Our target was an AraC-family transcriptional regulator from Marinomonas, or possibly one domain of it: MSPLFNVSQMYGLQTQRLRNVAILTPSIFKIRSGRKRLFWQDDVLEFNASTLLLAKAGHQLTFENEPAKERFSSVKISFLLPPPEEMIQLSIKRADQNRTPQFSPSKALMKSLDFLLQLDISDLSEAAQTYWLHGFYQQLAEAGKLHFIFEGHSISFEQKVTDLMLQAPWKDYQLEQIATYFSMSRATLIRRLKEENTQFRAVLTKVRMNHAIDLIQQGHRQQIDIAVRCGYQSQERFSQRFQKSFGITPSQYIKTL

Our starting design was a 63-residue minibinder: DDIIIDLYEDNYDEALYDYAYDRGILRNRREFWDMLDFFEDRGRADERTFRDFLRELRRKRRR

The predicted pose of the binder on its target:
């Protein structure tokens, strides 16, 4: 059965400072221990166990994770099923003036999120998963927050290219192969991405750099292996791109775990 | 240079490096990687962006 959402864990034993971490899929972050400081526009937003970070696909996060006594710990839930359009419209209607991605939910909403985080979806049909998600989406919409996570019920072209590349981040994608996959010319593919203020190689880099963070969080420590698993032929090139993207080297990030 | 931009957009890195090296545009792999990053960070690869990269490269070489 195909999952309609994914849950992943993120840990740190020392302060982690990362910039420009791309959000590839609509997501919510929940802090389990420690705190996160998000540098948002000209403000610093602080997140703890009682606040959620709402994140749209296509946005980038610059943040510091600070451990408590033992560690920083958070969970990310990423949603592969978009909500019905009417829930987006309800959410917009219910929104207040607060435009920050910081959300202090009701106890009921937090319990519903905790249920989703603990759900063993390996035994659930896609229909059953859909009902669980729609119940949660409705609660978010009534709180005026669903549209902080989802742009709408449709998927951008950049997102379609991202979803394809997420299946195999290491693959040596060529522009013409992607154009053929979407039944369009090279020129059309370039124009479609340019209309969304991006380009083919920028999308690929975001996918590969996110994959690198995931591999390190999963316990991979050999930088040559990590580079190859992200589609890089050189550890030096991988390290340069990682540092350019996130502001720290892979070695520096690994040391925080 | 249209050839540089076309090769970059098509993701033909080895051909791109060979072309730029043979033309004396780039001296080594590190400059090549800097060029890739310059285009990727700006989200576009056009003649203006390439000229801006060359200006930055010349400034870096003088230091």
């Amino acid at each position: 059965m195909s999952p309609l959402f994914n849950v992943s864990q993120m840990y740190g034993l020392q302060t982690q400072r990362l910039r420009n971490v791309a959000i590839l899929t609509p997501s919510i972050f929940k802090i389990r221990s420690g705190r996160k400081r998000l540098f948002w526009q000209d403000d610093v937003l602080e997140f703890n166990a009682s606040t959620l970070l709402l994140a749209k696909a296509g946005h980038q996060l610059t943040f510091e994770n600070e451990p408590a006594k033992e560690r920083f710990s958070s969970v990310k839930i990423s949603f592969l099923l978009p909500p019905p359009e009417e829930m987006i419209q309800l959410s917009i209607k219910r929104a207040d003036q607060n435009r920050t991605p910081q959300f202090s939910p009701s106890k009921a909403l937090m319990k519903s999120l905790d249920f989703l985080l603990q759900l063993d979806i390996s035994d659930l049909s896609e229909a059953a998963q859909t009902y669980w998600l729609h119940g949660f989406y409705q609660q978010l919409a009534e709180a005026g927050k669903l549209h902080f996570i989802f742009e709408g019920h449709s998927i951008s072209f950049e997102q379609k290219v991202t979803d394809l590349m997420l299946q195999a981040p290491w693959k040596d994608y060529q522009l013409e192969q992607i154009a053929t996959y979407f039944s369009m010319s090279r020129a059309t593919l370039i124009r479609r991405l340019k209309e969304e203020n991006t380009q083919f190689r920028a999308v690929l880099t975001k996918v590969r750099m996110n994959h690198a963070i995931d591999l390190i969080q999963q316990g991979h420590r050999q930088q040559i292996d990590i580079a190859v698993r992200c589609g890089y032929q050189s550890q030096e090139r991988f390290s340069q791109r990682f540092q350019k993207s996130f502001g720290i080297t892979p070695s520096q990030y690994i040391k925080t775990l | 240079d249209d050839i540089i931009i076309d090769l970059y957009e098509d993701n033909y890195d080895e051909a791109l490096y060979d072309y730029a090296y043979d033309r004396g545009i780039l001296r080594n792999r590190r400059e090549f990687w800097d060029m890739l990053d310059f285009f990727e960070d700006r989200g576009r690869a056009d003649e203006r962006t390439f000229r801006d990269f060359l200006r930055e490269l010349r400034r870096k070489r003088r230091r």

The site was largely helical and rich in basic residues, including R186, K194, R201, R237, R241 and K244. Every residue numbered above 63 belongs to the target, and the rest to the binder. None of these binders was made or assayed, so structures and outcomes alike are computed predictions.

Round one was D41G. In the binder's third helix, D41 formed a salt bridge with target R241 and lay against K244. The substitution was a large predicted loss for binding. No reliable pose emerged, plausibly because glycine both removed a charge partner and loosened the helix.

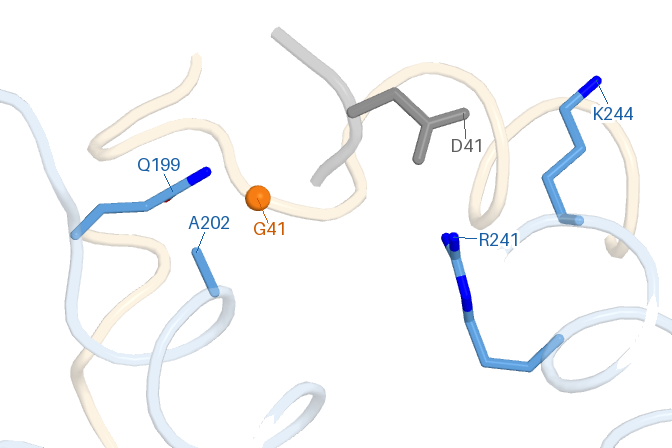
D41G is overlaid on the earlier pose near R241 and K244, with the old side chain gray, the new one orange and target residues blue. Only one of the repeated predictions is pictured each time, with dashes for its possible hydrogen bonds; the description keeps to bonds found in a majority of the models.

Round two tried E9Q in the first helix, where E9 paired with target R186. Seemingly, the variant's modelled affinity was higher than the incumbent's, and it took over. Q9 rested against I190, and binder N11 gained packing against R201. With D6 and D10 already serving R186, a third acid was perhaps dispensable.

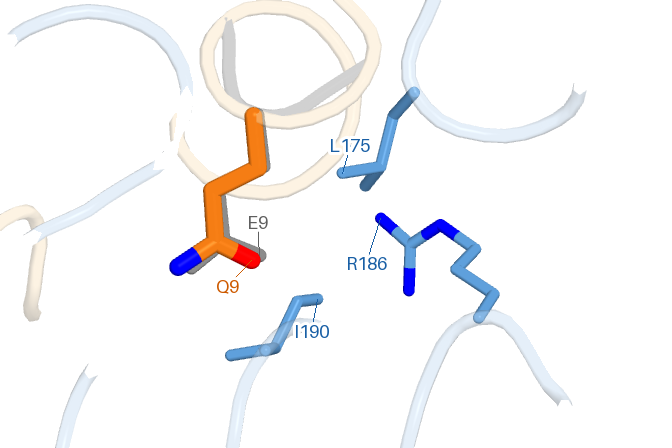
E9Q is shown with target L175, R186 and I190.

Round three made E40M, replacing a third-helix glutamate that was then bridging to R241. Adding it was expected to make binding much weaker. The pose shifted, M40 found no steady partner, and L36, D37 and D41 each lost packing. A long, greasy side chain probably suited this polar patch poorly.

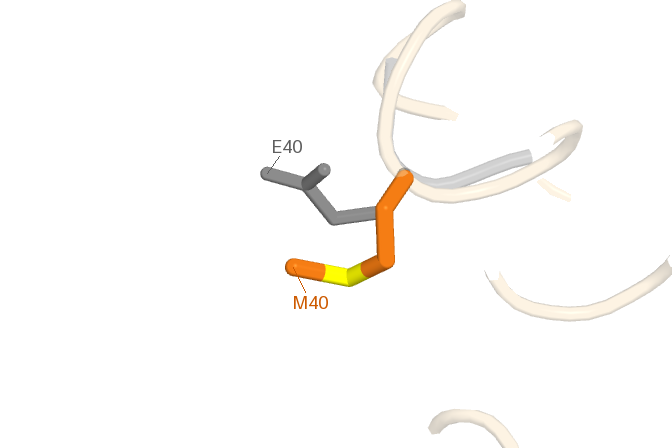
E40M is shown with the old binder overlaid on the new pose and no target residue close enough to draw.

Round four tested Q9K, at the glutamine resting on I190. This was a large computed loss for binding. K9 only grazed L175, F200 and R201, while binder Y8 and F39 lost their hydrogen bonds to Q199. A positive charge was likely unwelcome among the target's arginines.

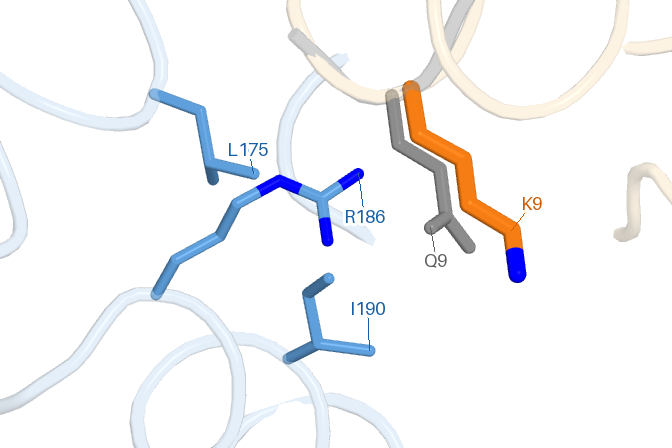
Q9K is shown with target L175, R186 and I190.

Round five combined two loop substitutions, Y12N + A45I. Y12 lay against target Q174, and A45 had no stable contact. Predicted affinity rose, and the pair entered the incumbent. N12 merely brushed R201, but I45 packed against Q199, the backbone of binder R42 hydrogen-bonded to Q199, and binder R44 reached K194. The later loop seemed better anchored, though this round could not divide the credit.

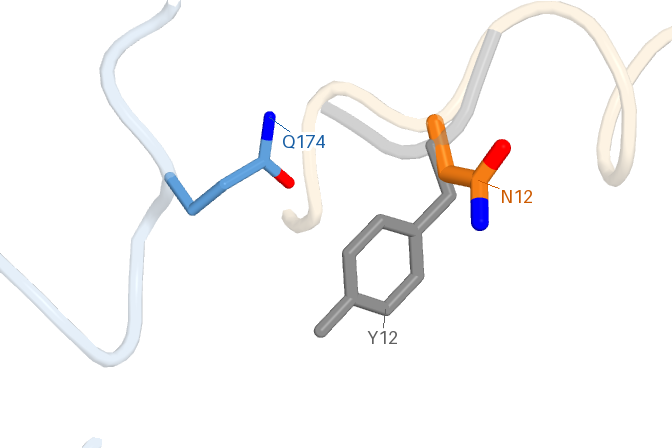
Y12N is shown with target Q174.

Round six brought E40A. By now E40 bridged to R201, R237 and R241 and hydrogen-bonded to T205. Adding the substitution was predicted to weaken binding sharply. A40 made only glancing contacts, and W33 and D41 lost some packing, although binder R30 gained a salt bridge to E236. Alanine presumably offered too little to these polar surroundings.

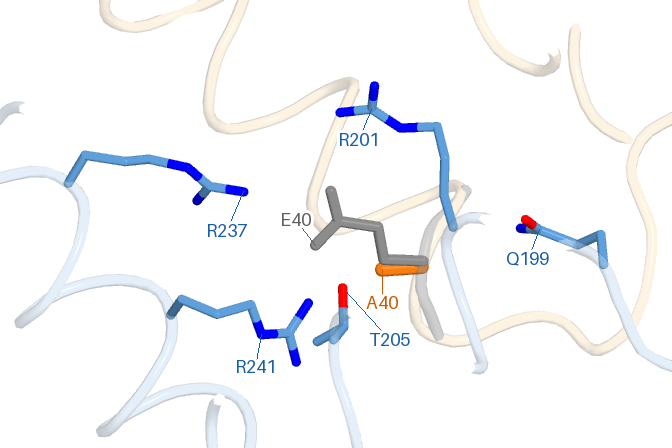
E40A is shown with target R201, T205, R237 and R241.

Round seven tried D13Q in the second helix, where D13 formed a salt bridge with R201. It was a major predicted loss for binding. Q13 hardly reached that arginine, and the backbone of Y8 lost its hydrogen bond to it. The aspartate may have held R201 in place for other binder residues.

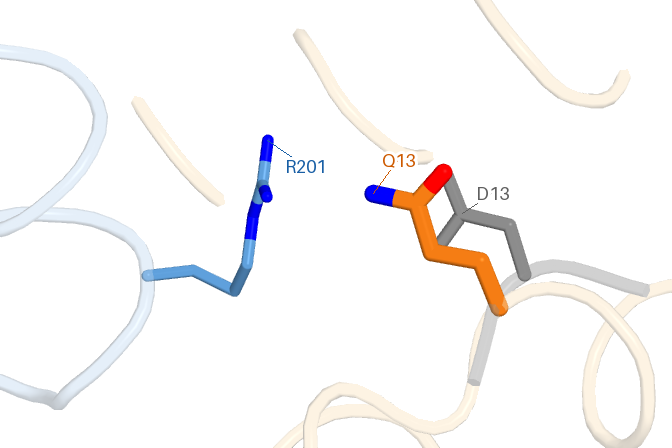
D13Q is shown with target R201.

Round eight was L36H, at a third-helix leucine lying against R237. Modelled affinity fell far below the incumbent's. H36 hydrogen-bonded to R201, but E40 lost its bridge to that residue and N11 its packing there. Arginine's stalk offers a nonpolar surface that leucine can cover, whereas histidine apparently disturbed the arrangement around R201.

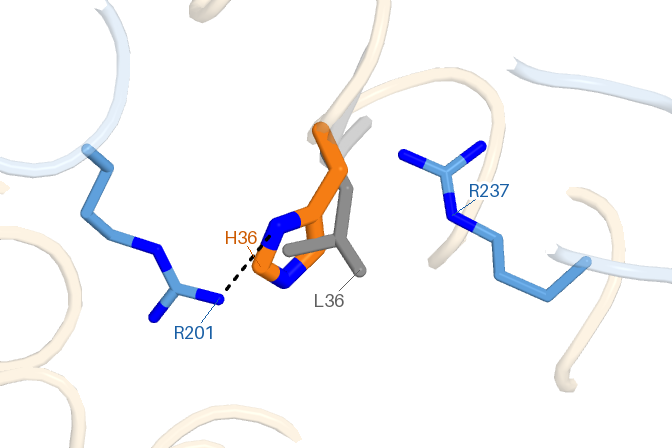
L36H is shown with target R201 and R237.

Round nine tested D10S, where the first helix made a salt bridge to R186. Adding it was expected to make binding weaker. Serine still hydrogen-bonded to R186, but a neutral hydroxyl was probably a poorer partner than a carboxylate.

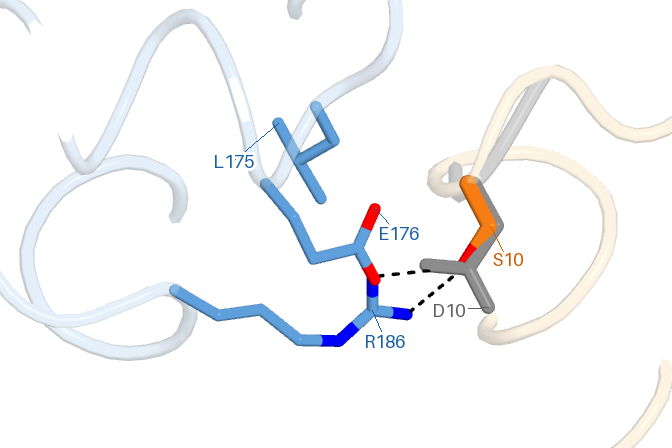
D10S is shown with target L175, E176 and R186.

Round ten paired N11D + D37T. Loop residue N11 hydrogen-bonded to R201 and the backbone of Y173, and packed against F200 and R201. In the third helix, D37 bridged to R237 and R241, hydrogen-bonded to Q240 and touched K244. Together they were a large predicted loss, and no dependable pose remained. Losing either asparagine's hydrogen-bond donor or aspartate's charge could have been responsible.

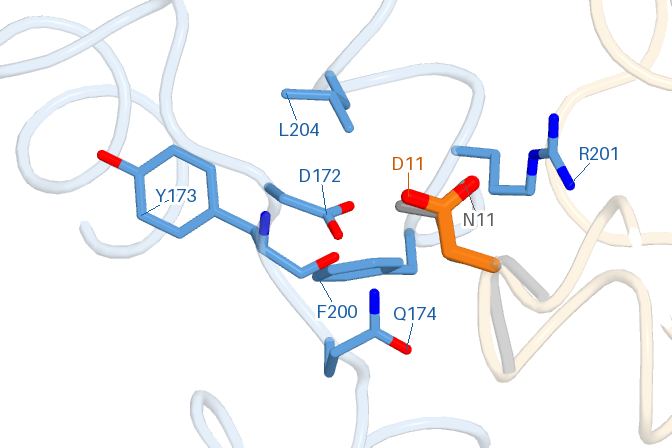
N11D is overlaid on the earlier pose near target Y173, F200 and R201.

Round eleven made W33E. This third-helix tryptophan lay across E236, R237 and Q240. The variant's computed affinity was far lower, and it could not be placed with confidence. Glutamate gave up a broad packing surface and may also have been repelled by E236.

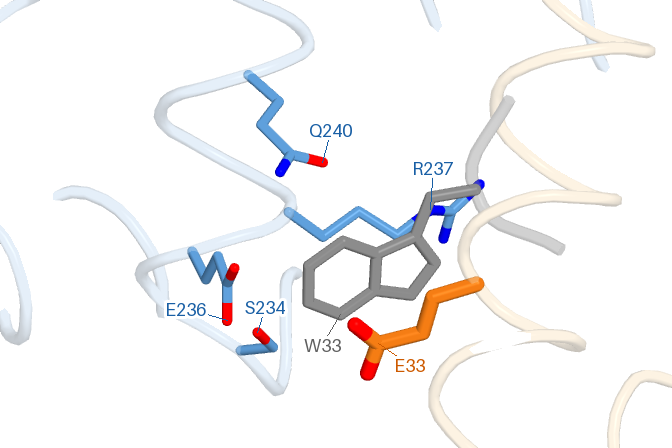
W33E is shown with target S234, E236, R237 and Q240.

Round twelve tried Y8W in the first helix. Y8 packed against Q199 and R201, hydrogen-bonding to the former and, through its backbone, to the latter. Adding the substitution was predicted to make binding much weaker. W8 kept the packing but neither hydrogen bond, suggesting that tyrosine's size and hydroxyl mattered beyond simply being aromatic.

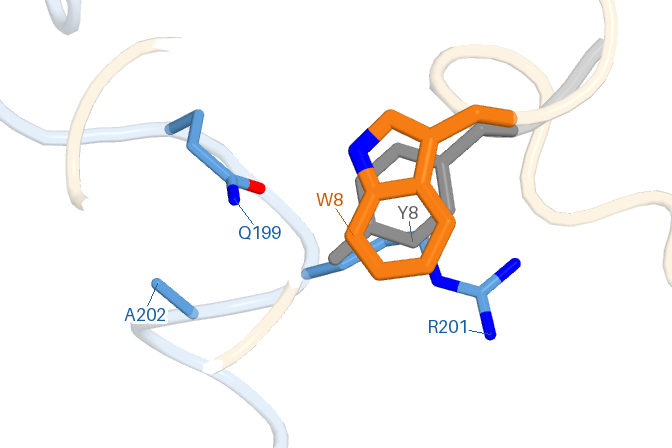
Y8W is shown with target Q199, R201 and A202.

Round thirteen tested E40T, again at the glutamate engaging three arginines and T205. It was roughly binding-neutral in the prediction, so the incumbent stayed. T40 made no salt bridges but nestled against A202 and T205, and R30 paired with E236. Charge was apparently optional here if a small polar residue fitted against T205.

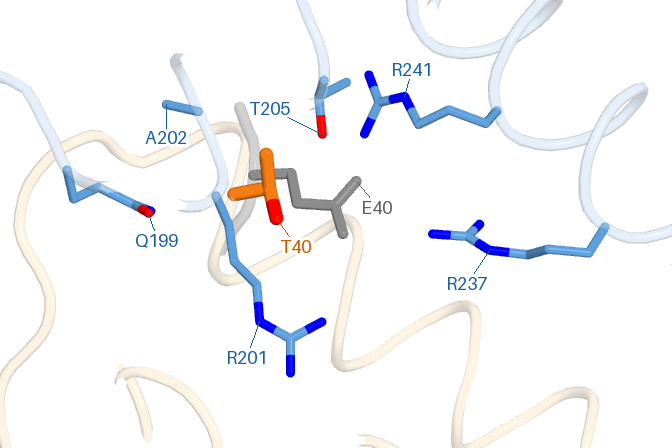
E40T is shown with target R201, A202, T205, R237 and R241.

Round fourteen was D34T, at a third-helix aspartate then only brushing Q240. Predicted affinity was lower than the incumbent's. T34 brushed Q240 too, so local contacts explained little. Elsewhere, E40 lost two salt bridges while other contacts formed, and threonine's poor fit in helices may have contributed to that rearrangement.

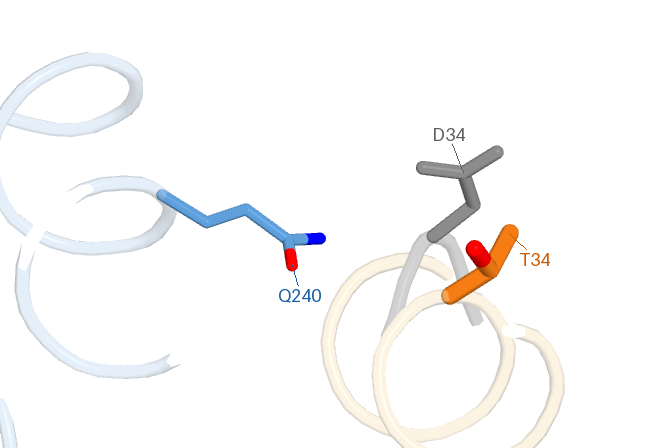
D34T is shown with target Q240.

Round fifteen tried E40D, shortening the acid that engaged R201, R237, R241 and T205. Adding it was expected to leave binding about the same, and it was not kept. D40 retained all those partners except R201. Like threonine, it was polar and reached T205, which may be what methionine and alanine lacked.

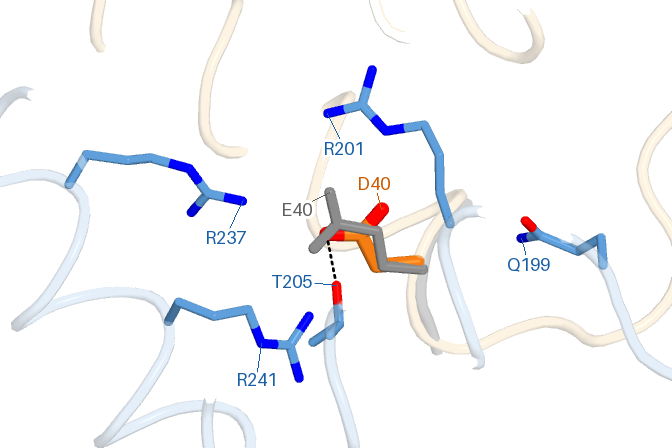
E40D is shown with target R201, T205, R237 and R241.

Round sixteen made R44V. This loop arginine hydrogen-bonded to the backbone of K194 and packed against K194 and N197, placing two positive charges close together. The substitution was a predicted gain for binding and joined the incumbent. V44 still packed against K194, so relief from repulsion probably outweighed the lost hydrogen bond.

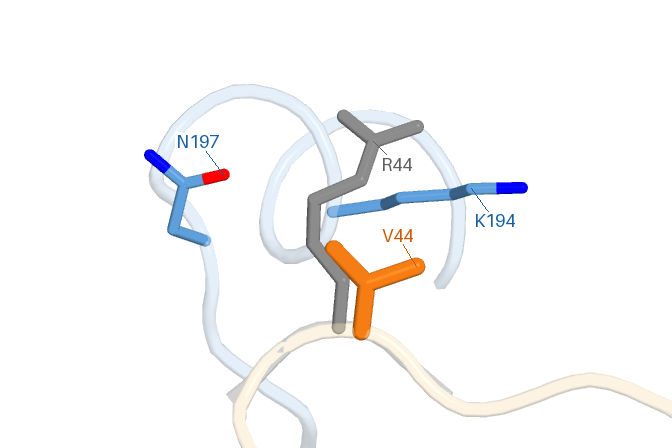
R44V is shown with target K194 and N197.

Round seventeen repeated D10S on the new incumbent, where D10 still bridged to R186. Modelled affinity was again lower. S10 once more offered only a hydrogen bond, reinforcing the inference that this position benefited from charge.

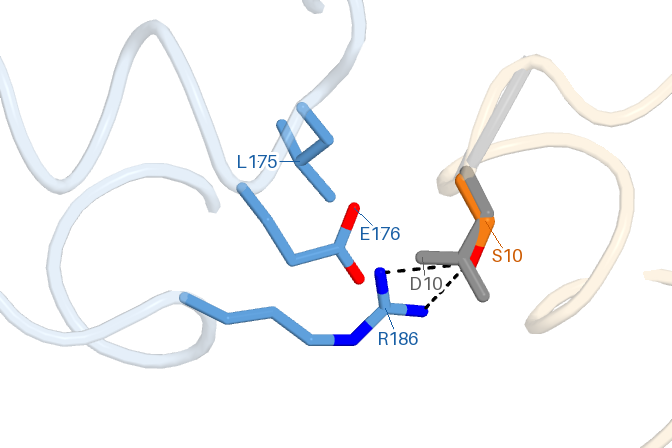
D10S is shown again with target L175, E176 and R186.

Round eighteen tested the reversion I45A, at a loop residue now only grazing Q199. Adding it was predicted to weaken binding. A45 also grazed Q199, but the backbone hydrogen bond to that residue passed from R42 to G43. Isoleucine therefore seemed useful in its own right, perhaps by shaping the loop.

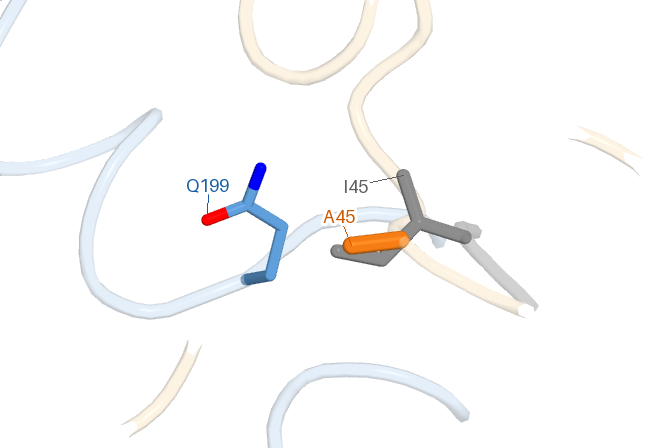
I45A is shown with target Q199.

The best design overall came from round sixteen and carried E9Q + Y12N + R44V + A45I. It had a confidently modelled interface and was predicted to bind far better than the start: DDIIIDLYQDNNDEALYDYAYDRGILRNRREFWDMLDFFEDRGVIDERTFRDFLRELRRKRRR

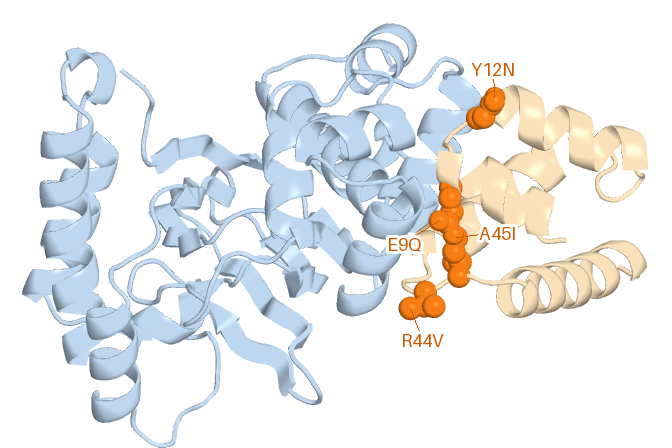
The final complex shows the target in pale blue and the binder in pale orange, with side chains that differ from the start as orange spheres.

So what did this target want? The predictions favored acids at binder positions 10, 13 and 41, facing R186, R201 and R241, and aspartate over threonine at 34. They favored tyrosine at 8 for packing and hydrogen bonding, with tryptophan at 33 and leucine at 36 covering R237. N11 and D37 were richly connected and seemed worth keeping, though they were only changed together. Position 40 accepted glutamate, aspartate or threonine, but neither methionine nor alanine.

At the edges, the predictions preferred neutral side chains: glutamine at 9, valine at 44 and isoleucine at 45. The contribution of asparagine at 12 was never isolated. They argued against positive charges at 9 and 44 beside this basic surface, against glycine at 41, and against trading the packing residues at 33 and 36 for polar ones.